The binder covered a mostly helical surface of small ribosomal subunit protein uS4 from Candidatus Parvarchaeota, running from a tryptophan across a band of charged side chains to a patch of alanine, serine and threonine. All structures and binding outcomes described here were computed, and none was measured.

The target sequence was: MGTSKRQTNKFKSPTKIWDKSRIDRDRILRKRYGFKNKKELWKEESFLRNIRKRARDIIASKATNTEAEGEKTFIETLNKLGLVGKDATEDNVLELGIENILERRLQTIVFKKKLARSINEARQMITHSHIALGDKVVSAPSMLVNREDEEKVNYAPNSPFKSEAHPIRANKEENKG

The starting minibinder, 66 residues long, was: DEEIIRILERIIRTSERYERDGERILEILERSGHPKAKEMMKIIFKILINLLVIKKLSQQIIKLLQ

Modelled complex:
């Protein structure tokens, strides 16, 4: 009978549970959004932390009757990125999550517009200059796409994917009207 | 006046320390996957806003004394 009950007075092992959830969350995000490495995710998380911090500062300035400098520009910038609505407040900014930021990446938009069959294919198309905003070729998968630019995302003019023989292009040949 | 300013400066420094602690808690919660993480983060946002208010009000008193 093994009575070697090791000292397990760590009844408060919720940190192990949280560690597993964090690893799963990071893995899911990297798979869903096609990150090359953790540094890319860290950059997006830093952006989110900074805009949340700015939002809290504006809220505190209003509460103390201190000048909330640049509030209109701050909200307008986030609205142009498609992150908040036209009449959003700083409270709406605090409700943003990392997924909201990641949905605005060019890589994500290329995939969701079905210009690519997978998120990894979308990244490859962008890095190999097959994607453009209108006529301007863009090659940064992490670029955050403005509301105005979102509808301009398409295949680059000289891309093989614009070829009429390409399987993805079959639908576009029938839409020549 | 100088003693009041020293006390208020200590309050500001303490508030800034707690702000850094709160930011670390937010980072842990957001990356955790905990089912109540968003609810807890909303509470931490309120704490951080209140710390900022304390700091700004302390600075206002210091400005009036100078």
């Amino acid at each position: 009978m093994g009575t070697s009950k090791r000292q397990t007075n760590k009844f408060k092992s919720p940190t192990k549970i949280w560690d597993k959830s964090r690893i799963d969350r990071d893995r899911i995000l990297r798979k869903r959004y096609g990150f090359k490495n953790k540094k890319e995710l860290w950059k997006e998380e830093s952006f989110l932390r900074n805009i949340r911090k700015r939002a809290r500062d504006i809220i505190a300035s209003k509460a103390t009757n201190t000048e909330a400098e640049g509030e209109k520009t701050f909200i307008e910038t986030l609205n142009k990125l498609g992150l908040v609505g036209k009449d959003a407040t700083e409270d709406n900014v605090l409700e943003l999550g990392i997924e909201n930021i990641l949905e605005r990446r060019l890589q994500t938009i290329v995939f969701k517009k079905k210009l690519a069959r997978s998120i990894n294919e979308a990244r490859q198309m962008i890095t190999h200059s097959h994607i453009a905003l209108g006529d301007k070729v863009v090659s940064a998968p992490s670029m955050l796409v403005n509301r105005e630019d979102e509808e301009k995302v398409n295949y680059a003019p000289n891309s093989p994917f614009k070829s009429e023989a390409h399987p993805i292009r079959a639908n576009k040949e029938e839409n020549k009207g | 006046d100088e003693e009041i300013i020293r006390i208020l400066e200590r309050i500001i420094r303490t508030s800034e320390r707690y702000e850094r602690d709160g930011e670390r808690i937010l980072e842990i919660l957001e990356r955790s996957g905990h089912p109540k993480a968003k609810e807890m983060m909303k509470i931490i946002f309120k704490i951080l806003i209140n710390l900022l208010v304390i700091k700004k009000l302390s600075q206002q008193i210091i400005k009036l004394l100078q």

The binder's first helix met target residues that included R22, R25 and E45, while its second lay along the stretch from target R52 to T66. Each candidate was made from the best design so far, the incumbent, and compared with it.

The first change was R31→K, in the binder's first helix. The arginine had rested against target R22 and formed salt bridges with target D26 and E45. The model suggested that the change left affinity about where it was, and the starting design stayed. Lysine kept the R22 and E45 contacts, so the bridge to D26 appeared dispensable.

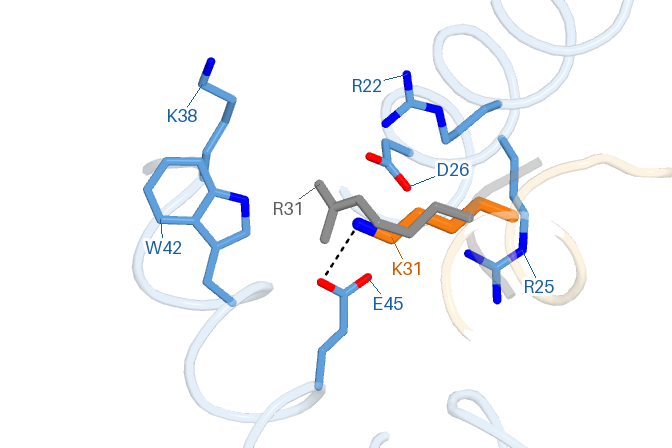
R31→K is shown near target R22, D26 and E45, with the old side chain gray, the new one orange and target residues blue. Each close-up shows one of several predicted models, with close polar atoms joined by dashes; some don't hold up in repeat predictions, and the text doesn't count them.

In the second helix, F45→M replaced a phenylalanine lying against target R52, R56 and L94. The binder bearing it was predicted to engage the target more tightly and became the incumbent. Methionine touched the same residues, so the contacts did not explain the gain, although a flexible chain may have fitted beside the arginines more easily than a rigid ring.

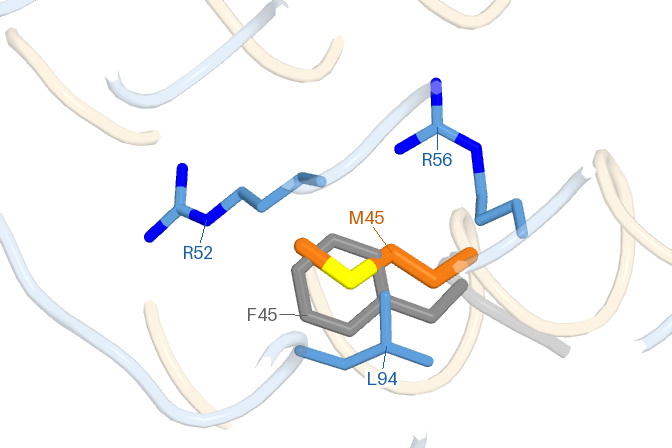
F45→M is shown with target R52, R56 and L94.

The next candidate combined S32→D and Q60→L. Binder S32, in the first helix, had shared a backbone hydrogen bond with target R22, and Q60, in the second, had bonded to the backbone of target T64. Following these changes, the target was expected to be bound worse. Aspartate only grazed target W18, S21 and R22, and leucine found no lasting partner. Either lost hydrogen bond could have mattered, and neither change was kept.

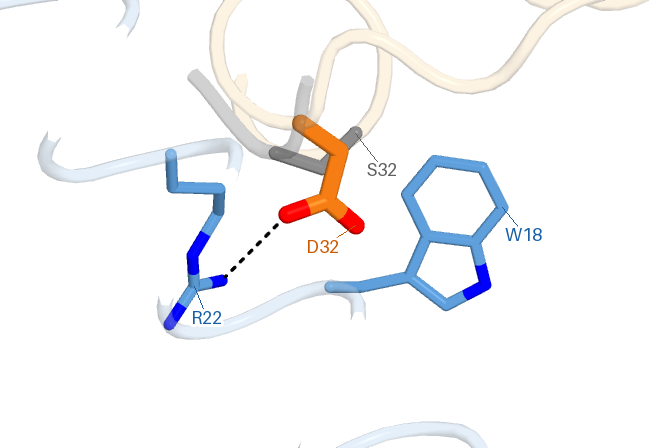
S32→D is shown with target W18 and R22.

L52→Y enlarged a second-helix leucine that sat against target R56 and A60. This variant lost a great deal of predicted affinity and was discarded. Tyrosine retained both neighbors and reached target D57, while binder E30 lost its backbone hydrogen bond to target R25. The ring was probably too bulky for the site and may have shifted the binder.

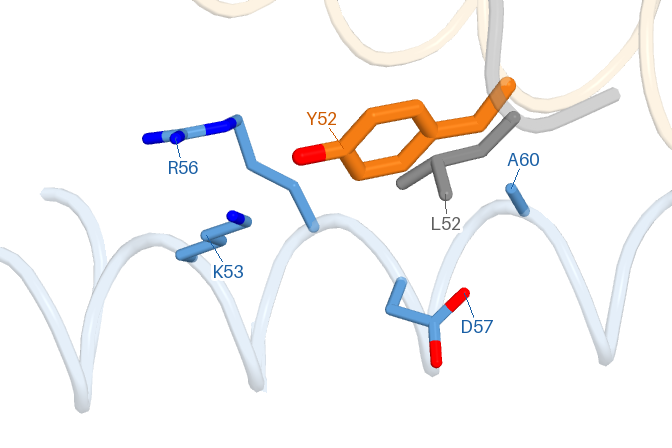
L52→Y is shown with target R56, D57 and A60.

L52→E placed an acid at the same site over target R56 and A60. Relative to the incumbent, it was predicted to bind worse, so leucine stayed. Glutamate touched A60 but no longer packed against R56, and it lay near the negative charge of target D57. Poorer packing and repulsion were the likely costs.

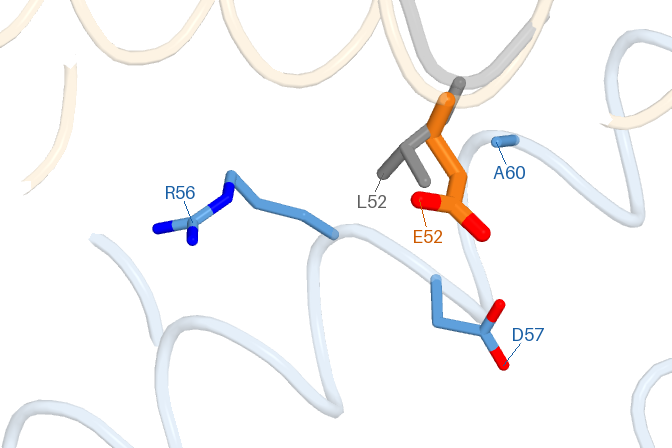
L52→E is shown with target R56, D57 and A60.

S32→R replaced the serine whose backbone bonded to that of target R22. The computed binding call was essentially no change, and serine was retained. Arginine merely brushed R22, while binder R31 gained a salt bridge with target D26, which may have offset the missing bond.

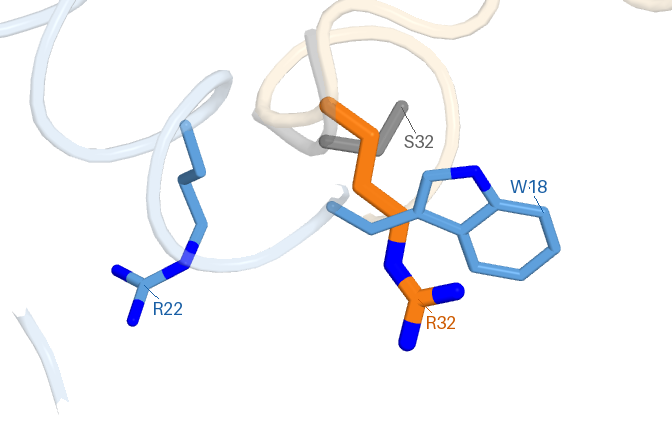
S32→R is shown with target W18 and R22.

R31→F removed an arginine that, in this incumbent, touched target W42, paired with target E45 and lay near the like charge of target R49. The model suggested that this left affinity lower, and the change was dropped. Phenylalanine contacted target R22, R25, E45 and I98, but the backbone hydrogen bonds from binder E30 to R25 and from binder S32 to R22 disappeared. A nonpolar ring seemed ill suited to such charged surroundings.

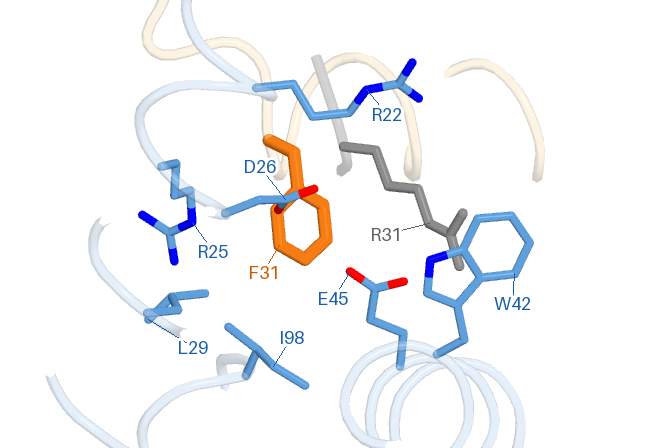
R31→F is shown with target R22, R25, W42, E45 and I98.

R31→E reversed the charge beside target W42, E45 and R49, and came with K42→S at a second-helix position without a steady target partner. The binder bearing both was predicted to engage the target more tightly and became the incumbent. Binder E31 lay near the like charge of target E45, S42 stayed out of contact, and binder L29 and S32 now leaned on target W18. Shedding positive charge near an arginine-rich surface may have helped, but neither change could be credited alone.

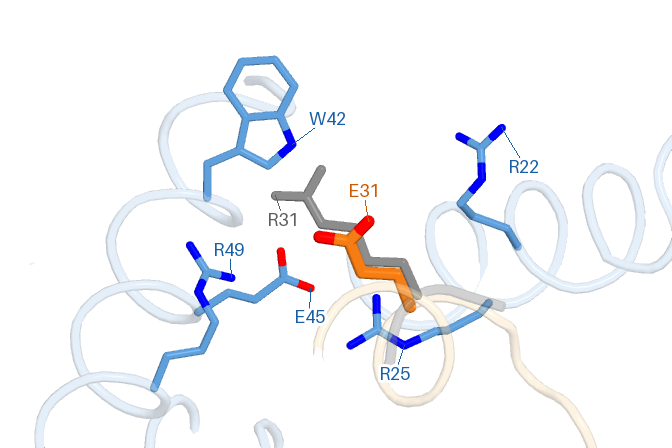
R31→E is shown with target W42, E45 and R49.

E31→R then restored arginine in place of the glutamate near target E45, while L48→I altered a second-helix leucine touching target R56. Following the pair, the target was expected to be bound worse, and the incumbent stood. Arginine bridged to target D26 and E45 but approached the positive target residues R22 and R25, and isoleucine still touched R56. Repulsion or the different branching of isoleucine could have been responsible.

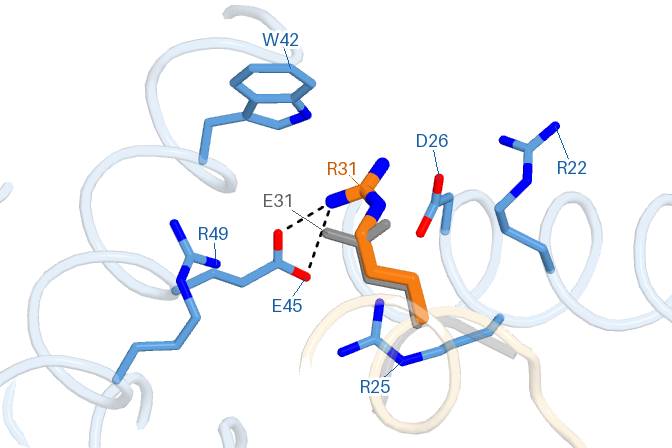
E31→R is shown with target R22, R25, D26 and E45.

M45→D put a short acidic side chain where methionine had rested against target R52, R56 and L94. The variant gained predicted affinity and became the incumbent. Aspartate formed salt bridges with both arginines while still packing against R56 and L94. Elsewhere, binder E30 gave up its bridge to target R52, binder K38 bonded to the backbone of target E95, and binder S32 gained a backbone hydrogen bond to target S21. The likeliest reason for the gain was that aspartate complemented charges that phenylalanine and methionine could only lie against.

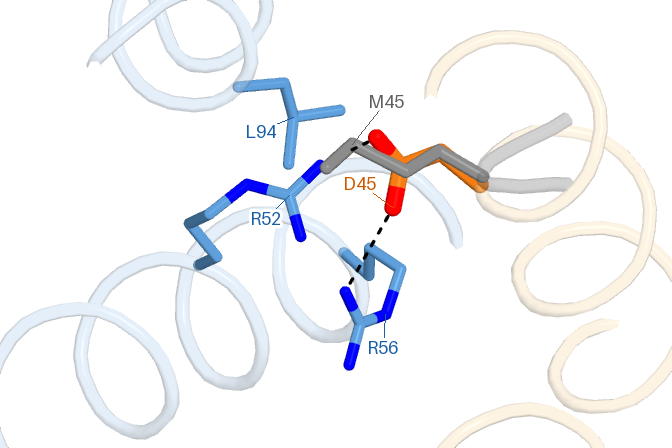
M45→D is shown with target R52, R56 and L94.

E31→R was next tried alone, replacing a glutamate that now paired with target R49 while lying near target E45. Relative to the incumbent, it was predicted to bind about the same, and glutamate stayed. Arginine paired with E45 instead, apparently trading one salt bridge for another. This cast suspicion on L48→I in the earlier pair, although position 45 had changed in between.

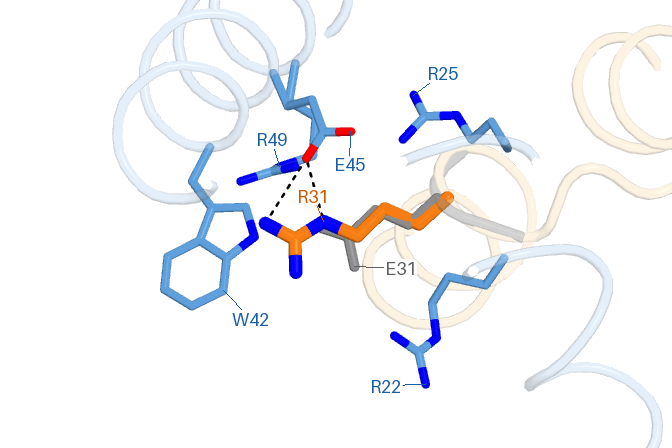
E31→R is shown with target W42, E45 and R49.

In the loop between the binder's helices, H34→L replaced a histidine resting on target W18. The modelled binding call was no appreciable change, so histidine remained. Leucine also lay against W18, and both it and binder G33 made backbone hydrogen bonds to target S21. Either side chain seemed able to cover the tryptophan, and the added bonds brought no evident benefit.

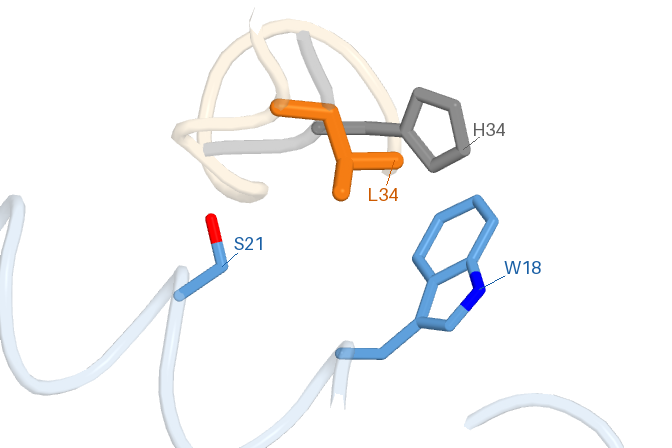
H34→L is shown with target W18 and S21.

E31→K replaced the glutamate that bridged to target R49 beside target E45. The model suggested that affinity stayed about where it was, and the change was not adopted. Lysine paired with E45 but sat near the like charge of R49. With target charges of both signs nearby, either charge on the binder probably met a mixture of attraction and repulsion.

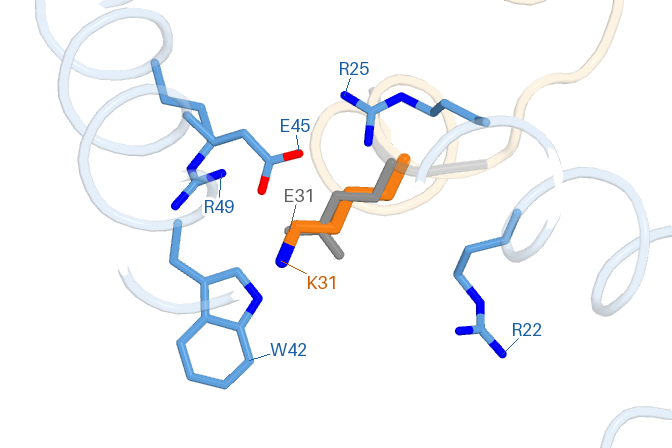
E31→K is shown with target W42, E45 and R49.

Q60→H altered the glutamine that bonded to the backbone of target T64 and touched target T66. The binder bearing histidine was predicted to engage the target about as tightly as the incumbent, which was retained. Histidine made no persistent contact, suggesting that this edge of the interface contributed little.

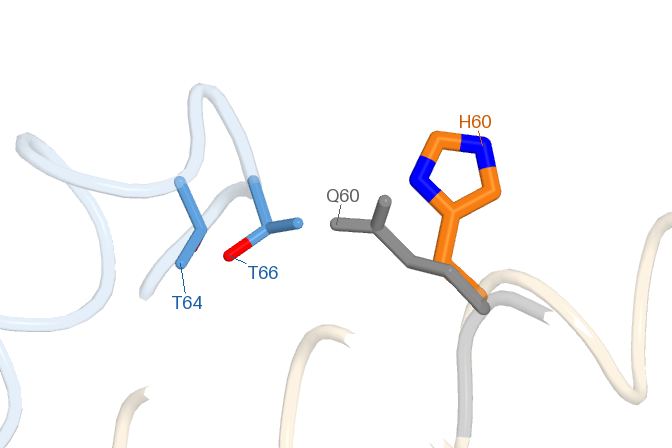
Q60→H is shown with target T64 and T66.

R13→K exchanged a first-helix arginine that had no stable contact with the target. Following this change, the target was expected to be bound about as well as before, and arginine stayed. Lysine likewise found no partner and preserved the charge, so the target presumably saw little difference.

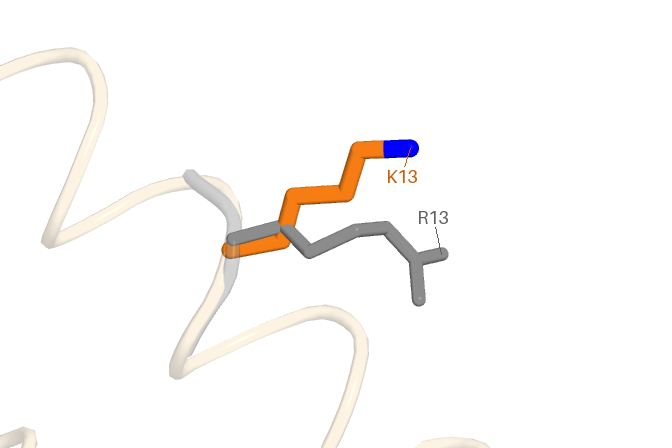
R13→K is shown with no target residue close enough to be drawn.

E23→K and E30→V together removed two acids from the first helix. Binder E23 had formed salt bridges with target K53 and R56, while E30 had paired with target R49, touched target E45 and made a backbone hydrogen bond to target R25. The variant suffered a large loss of predicted affinity and was rejected. Lysine now lay against the like charge of K53. Valine kept the backbone bond and the E45 contact, but neither it nor binder E31 bridged to R49. The lost charge pairing probably explained the result, though the share of each change was unknown.

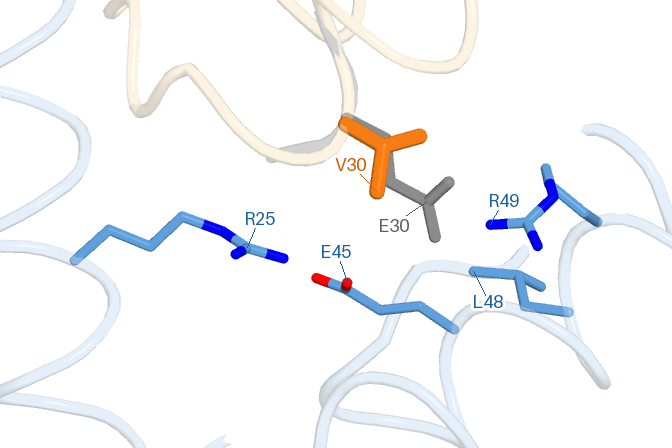
E30→V is shown with target R25, E45, L48 and R49.

E31→R, at the glutamate paired with target R49, was combined with P35→K, at a loop proline without a regular target contact. Relative to the incumbent, the candidate was predicted to bind about the same and was set aside. Arginine touched target W42 and bridged to target E45, apparently another even exchange, while lysine remained unengaged.

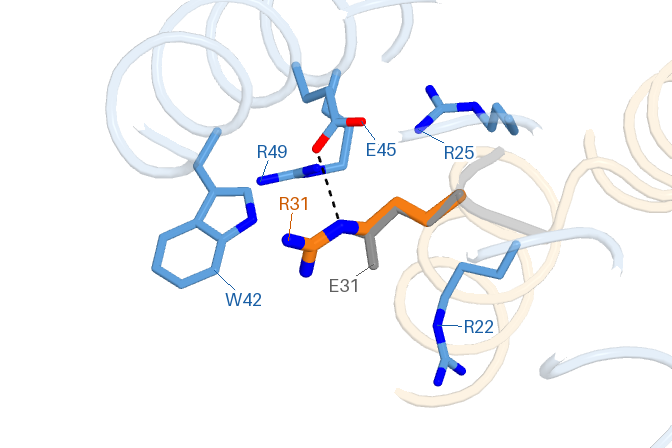
E31→R is shown among target R22, R25, W42, E45 and R49.

E27→A shortened a first-helix glutamate that leaned on target R49. The computed binding call was little or no change, and the incumbent held. Alanine scarcely reached R49. The lost contact may have mattered little because binder E30 and E31 already supplied that arginine with acidic partners.

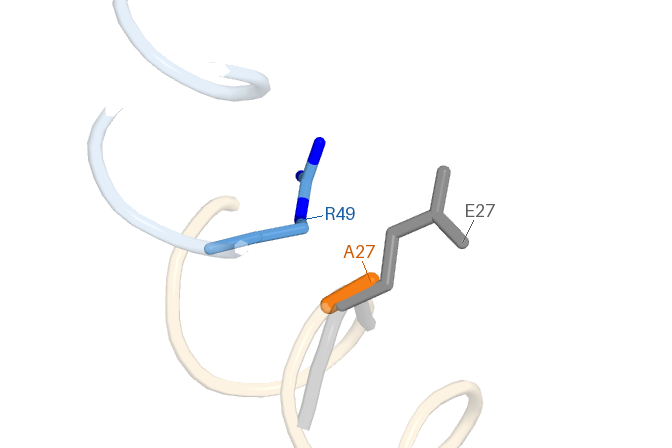
E27→A is shown with target R49.

The best design overall carried R31→E, K42→S and F45→D, the last reached by way of methionine. It was predicted to bind far better than the starting design, and its interface was modelled with confidence.

Its sequence was: DEEIIRILERIIRTSERYERDGERILEILEESGHPKAKEMMSIIDKILINLLVIKKLSQQIIKLLQ

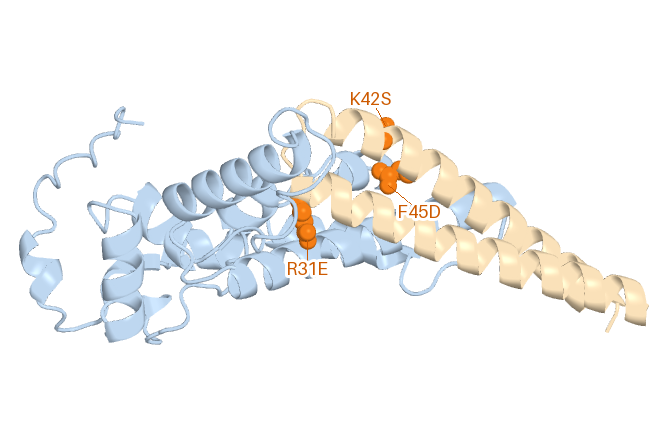
The whole final complex is shown with the target pale blue, the binder pale orange and the side chains that differ from the start as orange spheres.

Taken together, the predictions favored a binder that met the target's basic band with acids. The clearest case was aspartate at binder position 45, paired with target R52 and R56, which outperformed methionine as methionine had outperformed phenylalanine. Glutamates at binder positions 23 and 30, facing target K53, R56 and R49, were strongly favored, though tested only together. Beside these charges, binder L48, I49, L52, V53 and L57 formed an aliphatic face along target R56 to T64, and binder K56 paired with target D57. Of these, only L52 was varied alone, and leucine was preferred to both a larger ring and an acid.

The predictions allowed either charge at binder position 31 and tolerated the single changes tried at 13, 27, 32, 34 and 60. They disfavored phenylalanine at 31, tyrosine or glutamate at 52, the pairings of S32→D with Q60→L and of E31→R with L48→I, and the joint replacement of the acids at 23 and 30 by a basic and a nonpolar side chain.